# Editing a helical minibinder against a Wallemia barrel protein

Our starting design was a minibinder of 66 residues and three helices. Its first two helices lay against the strands and neighbouring loops of the target, a stress-response A/B barrel domain-containing protein from Wallemia.

The target: MPVAHIVLWKLKNKDQATLDVFKPLHALNGPTKLSLGEPLRPEKSGVYNYGLYSTFDSLDALNAYIVDPEHVKIVEQIKPLVETALAYDVEI

The starting binder: MSEEEQRIIEAIADGLLDAFEENGVSEEEQNDILYFVYSLLARPNPDKFIFAYRYVERKKKKRKKQ

The predicted pose of the binder on its target:
């Protein structure tokens, strides 16, 4: 069953250097689709100011992606740049 | 917008609503999360945003009647 992996963040600072840290997520293998960006209406998105929508062929594919060293490297760079993170995984 | 895209949007909405219910997420936080998720799903087509918003409004009404 395909799954959606949704992550919402509150970035400490939305400068270009911060956003550039997220861009390599587009190049990773695993996701079948990936959308990364700011909310369309920031005033209606609460505390969250950056987000990721991605899809995977299965939960197993998502789990493999989560532990992939290339993904882990990027996540470690993201961690000091975020105040809060929220994730949902949904069967689609 | 295709029927497959509509089904995916509906599945995401249903899954998020189920998760919110299980975790006791406040109505205000639910709206904040849903609005942001719809904006990510809708790129670049705002019709997807409207579809998702209306679908969730119907589903919340249905859940409240139970």
């Amino acid at each position: 069953m395909p799954v959606a992996h949704i992550v919402l963040w509150k970035l400490k600072n939305k400068d270009q250097a911060t956003l550039d840290v997220f861009k390599p997520l587009h190049a990773l293998n695993g996701p079948t689709k990936l959308s990364l960006g700011e909310p369309l209406r920031p005033e209606k998105s609460g505390v969250y100011n950056y987000g990721l929508y991605s899809t995977f062929d299965s939960l197993d594919a998502l789990n493999a992606y989560i532990v992939d060293p290339e993904h882990v490297k990027i996540v470690e760079q993201i961690k000091p740049l975020v105040e809060t993170a929220l994730a949902y995984d949904v069967e689609i | 917008m295709s029927e497959e895209e509509q089904r995916i949007i509906e599945a995401i909405a249903d899954g998020l609503l189920d998760a919110f219910e299980e975790n006791g997420v406040s109505e205000e936080e639910q709206n904040d999360i849903l609005y942001f998720v719809y904006s990510l799903l809708a790129r670049p087509n705002p019709d997807k945003f409207i579809f998702a918003y209306r679908y969730v409004e119907r589903k919340k009404k249905k859940r409240k009647k139970q």

Every structure and binding effect here was inferred by computation, not observed. In each round, a script edited the best design so far, which I'll call the reference. Edits were discarded unless I say they were kept.

## Round 1

Changing Phe20 to Val and Tyr35 to Arg severely compromised predicted affinity. Binder Phe20 had rested on target Tyr88, while binder Tyr35 lay against target Arg41 and Lys44, hydrogen-bonding to the former. The variant could not be placed reliably. Valine may have been too short, or arginine repelled by those positive neighbours.

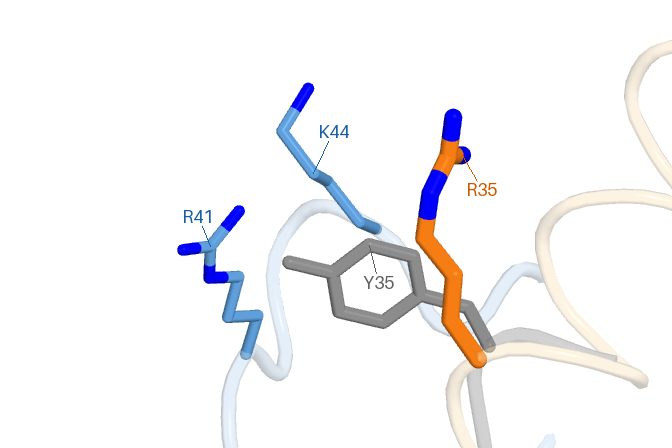
Binder Tyr35 to Arg, with the old side chain gray, the new one orange, and target Arg41 and Lys44 blue. Here and below, any dashes link polar atoms that lie close in one sampled model; the discussion ignores those that don't recur across predictions.

## Round 2

With Ala11 to Asn and Asn31 to Lys, the reference was predicted to be roughly matched as a binder. Position 11 still leaned on target Ile92, and position 31 still only grazed target Lys44. Both sites seemed to have room for these polar side chains, without profiting from them.

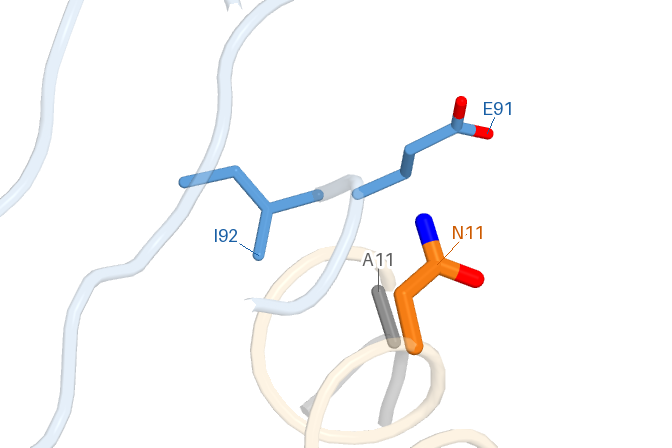
Binder Ala11 to Asn, beside target Glu91 and Ile92.

## Round 3

The variant with Ala13 to Gly and Asp32 to Ser was expected to bind more strongly than the reference. Position 13 had no lasting target contact either way. Aspartate at 32 had touched target Ser45 and Gly46; serine stayed against Ser45, and binder Leu40 picked up target Gly37. A small, neutral side chain may suit that loop better, though the edits weren't separated. Both were kept in the new reference.

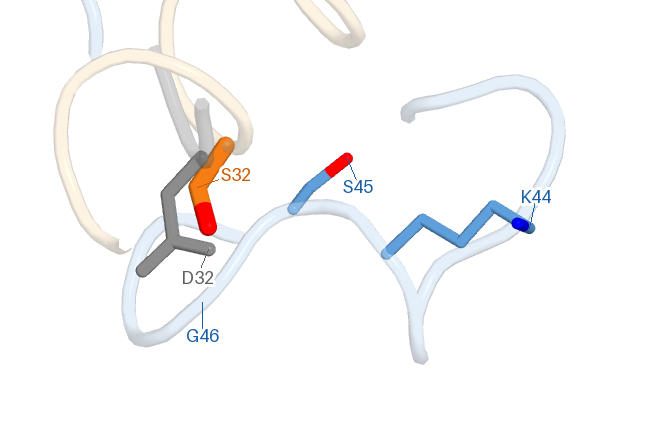
Binder Asp32 to Ser, beside target Lys44, Ser45 and Gly46.

## Round 4

Ile9 to Val with Pro44 to Phe was a predicted improvement. Position 9 stayed out of the interface. But look at the end of the second helix: where proline had made no steady contact, phenylalanine reached target Lys33, Leu34, Ser35 and Tyr53. Covering those strands with a ring plausibly helped, although valine may have contributed. Both edits were carried forward.

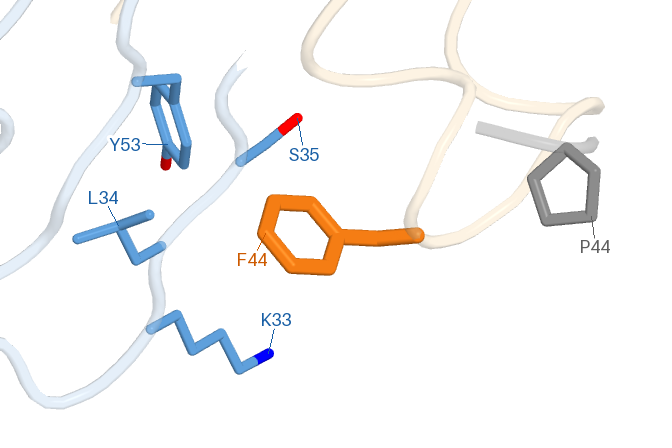
Binder Pro44 to Phe, with the old binder laid onto the new pose, beside target Lys33, Leu34, Ser35 and Tyr53.

## Round 5

The change was Leu41 to Lys and Arg43 to Gln, and the modelled hold on the target was far looser. Lysine still met target Tyr53, but brought a charge to a previously nonpolar contact. Binder Arg43 had hydrogen-bonded to the backbone of target Leu36 and Glu38; the shorter glutamine bonded to target Ser35 instead. Either exchange could have been costly.

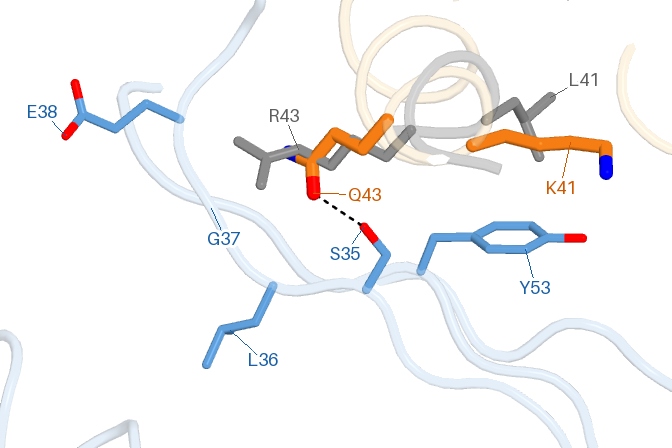
Binder Arg43 to Gln and Leu41 to Lys, beside target Ser35, Leu36, Gly37, Glu38 and Tyr53.

## Round 6

Here's my read on Val25 to Trp with Tyr35 to Trp: a large predicted loss in affinity. Binder Val25 had only brushed target Tyr88, whereas tryptophan reached target Leu86. At 35, the hydrogen bond moved from the backbone of target Arg41 to that of target Leu40. Meanwhile, binder Phe20 and Ile33 both left target Tyr88, suggesting that the added bulk disturbed the existing fit.

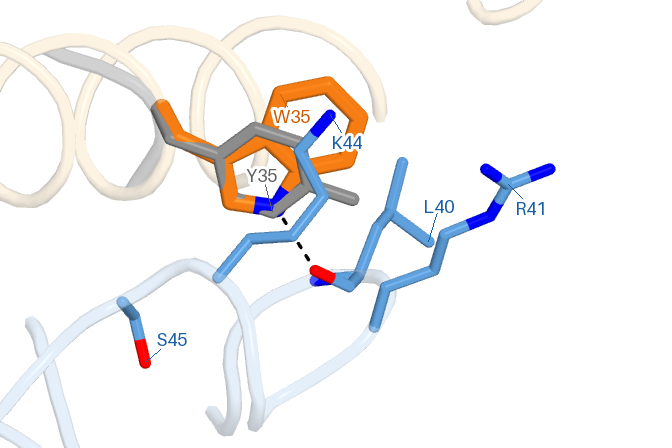
Binder Tyr35 to Trp, beside target Leu40, Arg41, Lys44 and Ser45.

## Round 7

Changing Leu16 to Phe and Leu40 to Glu sharply reduced computed affinity. Binder Leu16 had touched target Tyr88, and binder Leu40 had nestled among target Ser35, Gly51, Leu52 and Tyr53. No dependable binding arrangement emerged. Burying a carboxylate against those strands would probably be expensive, though the larger ring at 16 could also have interfered.

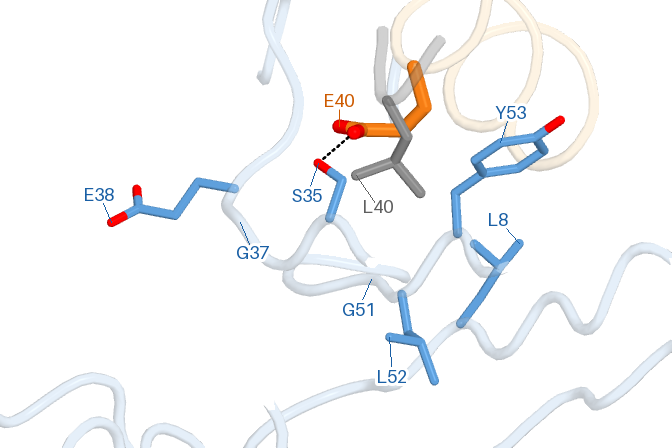
Binder Leu40 to Glu, near target Ser35, Gly51, Leu52 and Tyr53.

## Round 8

Against Phe36 to Trp and Phe49 to Met, the reference was predicted to remain much the better binder. Binder Phe36 had filled a pocket lined by target Leu8, Glu38, Pro39, Ser45 and Tyr48 through Gly51; binder Phe49 had no persistent partner on the target. The variant's placement was uncertain, so I can only suggest that tryptophan was too large for the pocket.

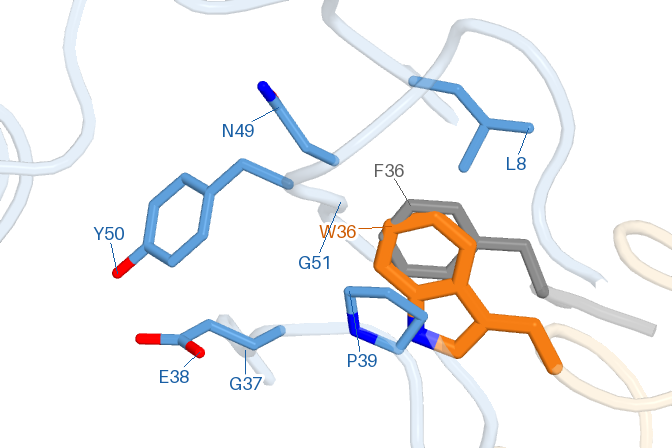
Binder Phe36 to Trp, near target Leu8, Glu38, Pro39 and Tyr50.

## Round 9

The variant with Gly15 to Ala and Tyr35 to Gln was expected to bind more weakly than the reference. Alanine settled onto target Val90, which glycine had hardly reached. Glutamine kept target Lys44 but gave up tyrosine's contacts with target Leu40 and Arg41, including the backbone hydrogen bond. A flexible amide may be a poor substitute for that broad ring.

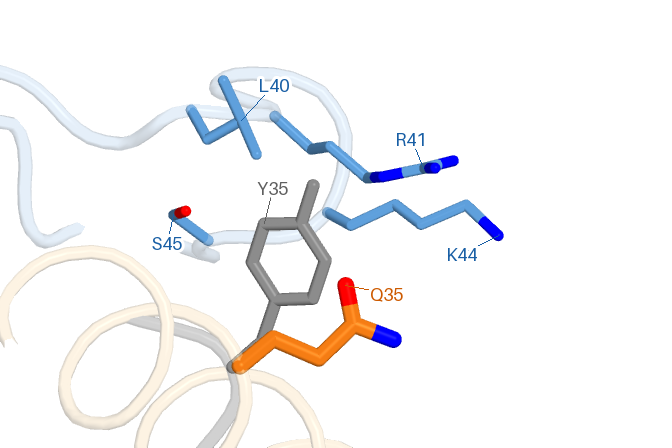
Binder Tyr35 to Gln, beside target Leu40, Arg41, Lys44 and Ser45.

## Round 10

Ser32 to Asn with Phe36 to Ala was predicted to be a major setback. Asparagine lay against target Ser45 and Gly46, but lacked serine's hydrogen bond to the Gly46 backbone. Of the whole pocket around position 36, alanine reached only target Leu8. I suspect the vacated space mattered most.

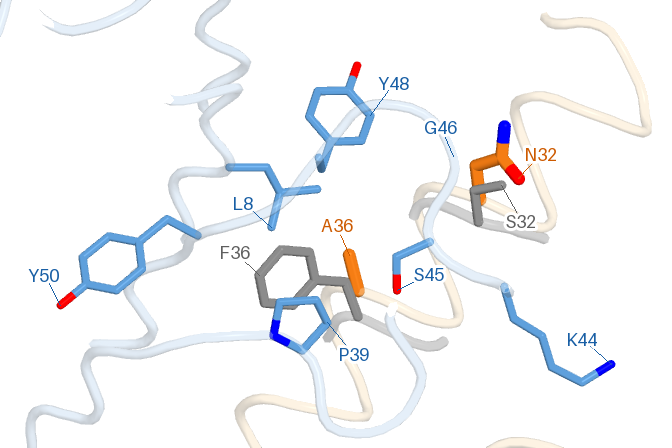
Binder Phe36 to Ala and Ser32 to Asn, near target Leu8, Pro39, Ser45, Gly46 and Tyr50.

## Round 11

The change was Phe36 to Ala and Tyr55 to Phe, and the computed hold was much looser. Position 55, on the third helix, stayed clear of the target. Alanine again retained only target Leu8, and binder Phe20 and Ile33 came off target Tyr88. Two large losses sharing one edit pointed strongly to the missing ring.

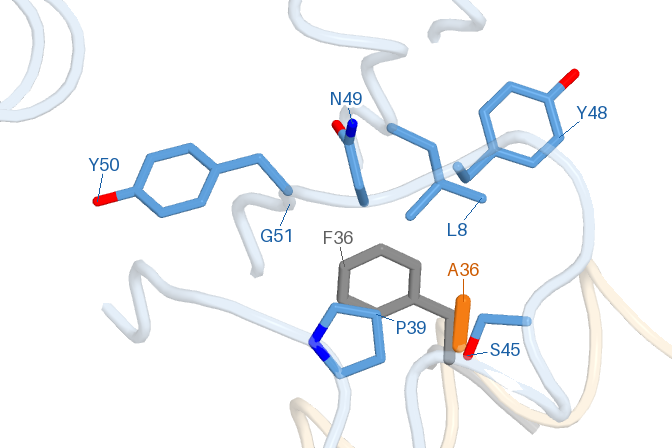
Binder Phe36 to Ala, near target Leu8, Pro39, Tyr48 and Tyr50.

## Round 12

My read on Glu29 to Arg with Leu41 to Phe was a steep drop in predicted affinity. Binder Glu29 had hydrogen-bonded to target Tyr48, and binder Leu41 had leaned on target Tyr53. The variant gave no trustworthy complex. Arginine cannot accept a hydrogen bond as glutamate does, and phenylalanine may have crowded its site, but both explanations remained conjecture.

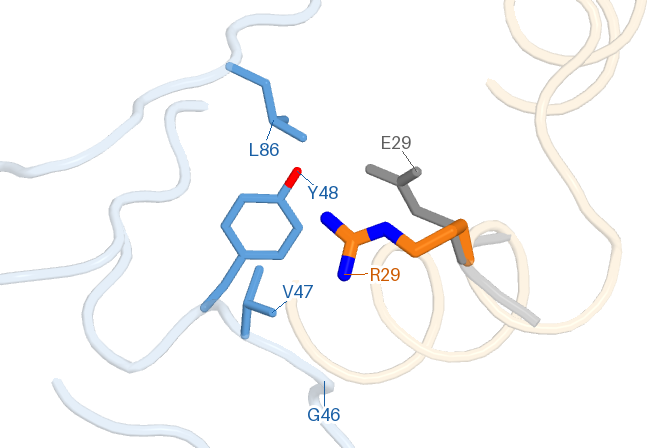
Binder Glu29 to Arg, with the variant laid onto the earlier design's pose, near target Gly46, Val47, Tyr48 and Leu86.

## Round 13

Changing Leu40 to Asn and Ala42 to Phe badly compromised modelled affinity. Binder Ala42 had made no regular target contact, while binder Leu40 had sat against the strands at target Ser35 and Gly51 through Tyr53. As with glutamate, no convincing placement was found. Since asparagine is neutral, the shared problem may have been losing leucine's hydrophobic surface.

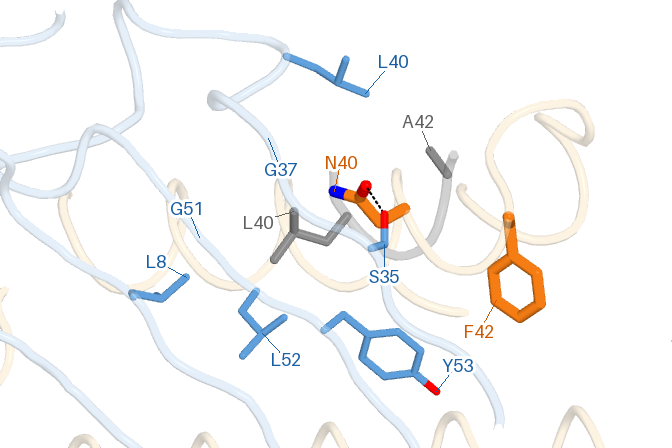
Binder Leu40 to Asn and Ala42 to Phe, near target Ser35, Leu40, Gly51, Leu52 and Tyr53.

## Round 14

With Ile12 to Met and Val37 to Lys, the predictions left the reference far ahead as a binder. Binder Ile12 had touched target Tyr53 and Ile92, and binder Val37 had covered target Ile6. The variant's position was unresolved. A charge facing that nonpolar strand seemed the likelier trouble, though methionine wasn't tested alone.

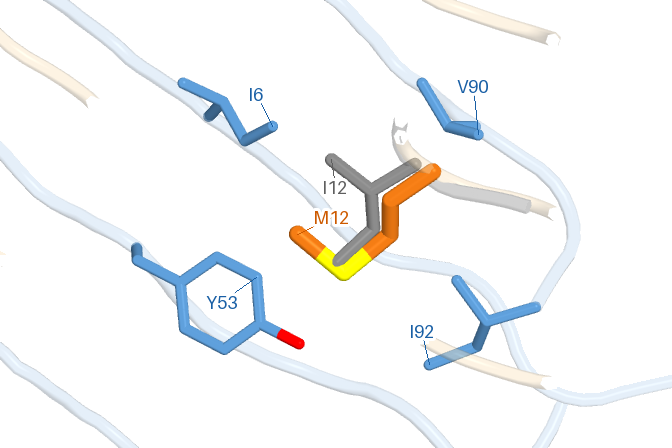
Binder Ile12 to Met, with the variant laid onto the earlier design's pose, near target Ile6, Tyr53, Val90 and Ile92.

## Round 15

The variant with Ala19 to Phe and Ser32 to Asp was expected to bind far more weakly than the reference. Phenylalanine kept alanine's contact with target Tyr88 and added target Leu86, but binder Phe20 and Ile33 lost that tyrosine, perhaps wedged away. Aspartate touched target Ser45 and Gly46 without serine's hydrogen bond, so it may have shared the blame.

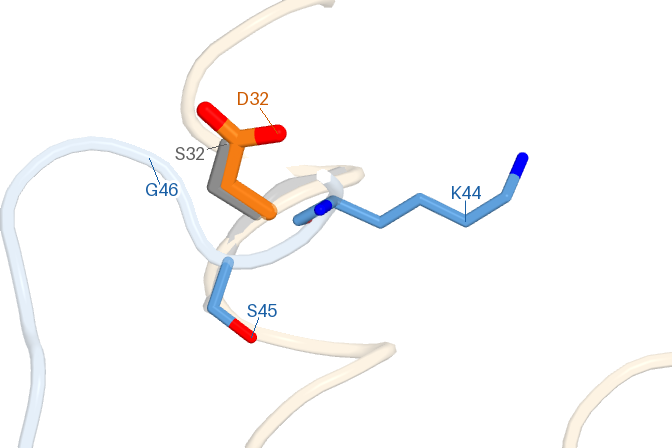
Binder Ser32 to Asp, beside target Lys44, Ser45 and Gly46.

## Round 16

Ser26 to Asp with Lys59 to Gln was predicted to be a large improvement. Neither position, in a loop and the third helix respectively, steadily touched the target before or after. Elsewhere, binder Arg43 even lost its hydrogen bond to the backbone of target Leu36. The contacts didn't explain this result; a more negative overall charge or a steadier binder fold might. Both edits joined the reference.

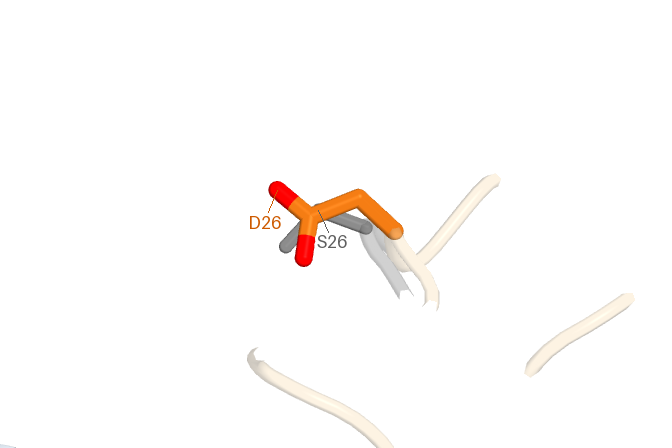
Binder Ser26 to Asp, with no target residue close enough to be drawn.

## Round 17

The change was Ala19 to Leu and Leu41 to Ala, and the predicted grip was far looser. The two positions still met target Tyr88 and Tyr53, respectively. However, binder Tyr35 lost target Leu40 and its hydrogen bond to target Arg41, and binder Ser39 left target Pro39. Adding bulk on one helix while removing it from another may have tilted the binder.

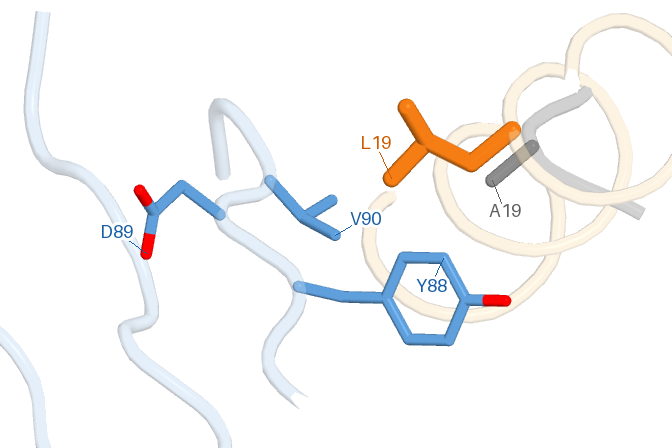
Binder Ala19 to Leu, beside target Tyr88, Asp89 and Val90.

## Round 18

I read Ala19 to Pro with Glu29 to Asp as a heavy loss in computed affinity. Proline still touched target Tyr88, but it tends to distort helices, and binder Ile33 lost that same tyrosine. Aspartate, one carbon shorter than glutamate, no longer hydrogen-bonded to target Tyr48. Either edit could have been responsible.

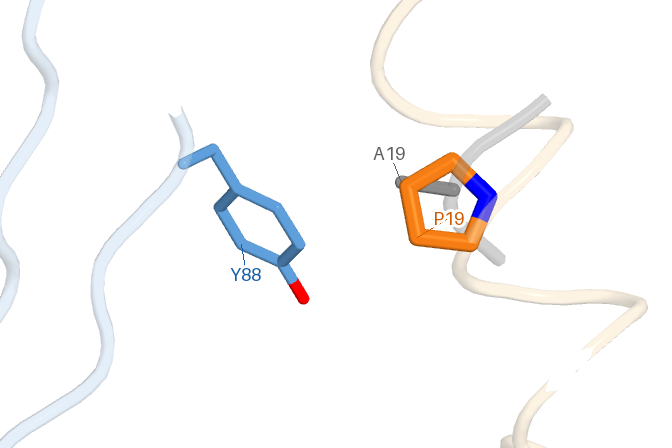
Binder Ala19 to Pro, beside target Tyr88.

## Round 19

Changing Gly13 to Ala and Phe44 to Pro greatly reduced predicted affinity. Both edits restored starting residues. Position 13 remained outside the interface, while proline surrendered the ring's contacts with target Lys33, Leu34, Ser35 and Tyr53. That supported our reading of round 4, though position 44 again changed in company.

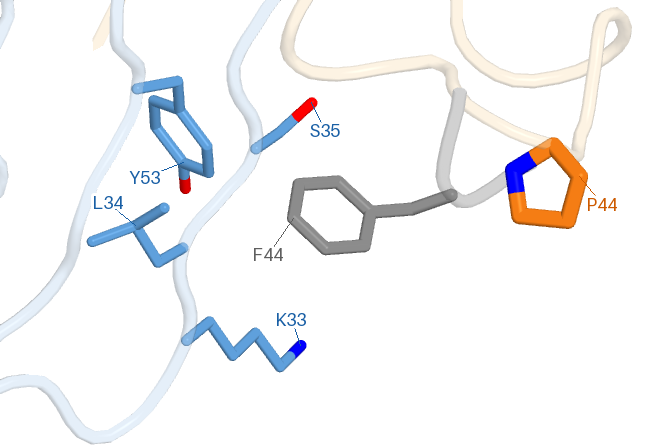
Binder Phe44 to Pro, beside target Lys33, Leu34, Ser35 and Tyr53.

## What this target wants from a binder

The best design came from round 16 and was predicted to bind far better than the start. It carried Ile9 to Val, Ala13 to Gly, Ser26 to Asp, Asp32 to Ser, Pro44 to Phe and Lys59 to Gln.

Its sequence: MSEEEQRIVEAIGDGLLDAFEENGVDEEEQNSILYFVYSLLARFNPDKFIFAYRYVERQKKKRKKQ

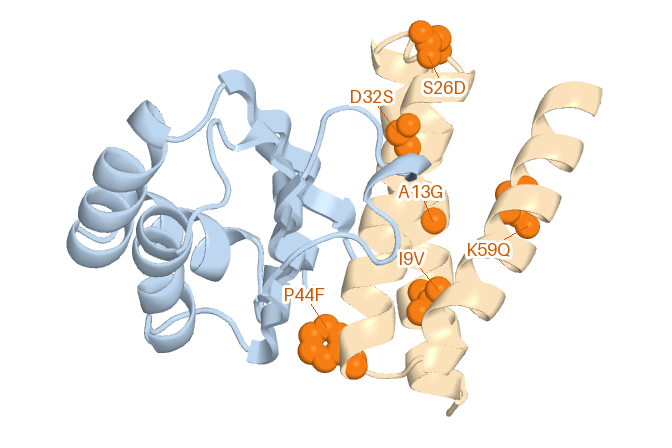
The final complex, with the target pale blue, the binder pale orange, and side chains that differ from the start as orange spheres.

Because edits came in pairs, the lessons for single positions are inferences. The predictions favored a closely fitted hydrophobic face on the binder's second helix: phenylalanine at 36 in the pocket beside target Leu8, valine at 37 over target Ile6, and leucines at 40 and 41 with phenylalanine at 44 around target Tyr53. On the first helix, they favored keeping nonpolar Ile12, Leu16 and Phe20, with a small alanine at 19 against target Tyr88.

Around that core, they favored polar side chains of suitable reach: glutamate at 29 for target Tyr48, serine at 32 beside target Ser45, tyrosine at 35 along target Arg41, and arginine at 43 for the backbone of target Glu38. Away from the interface, they favored binder Asp26 and Gln59 together, for reasons that stayed unclear.

What they argued against was putting polar or charged groups on the hydrophobic face, shrinking or enlarging the ring at 36, and bringing extra bulk or proline up against target Tyr88.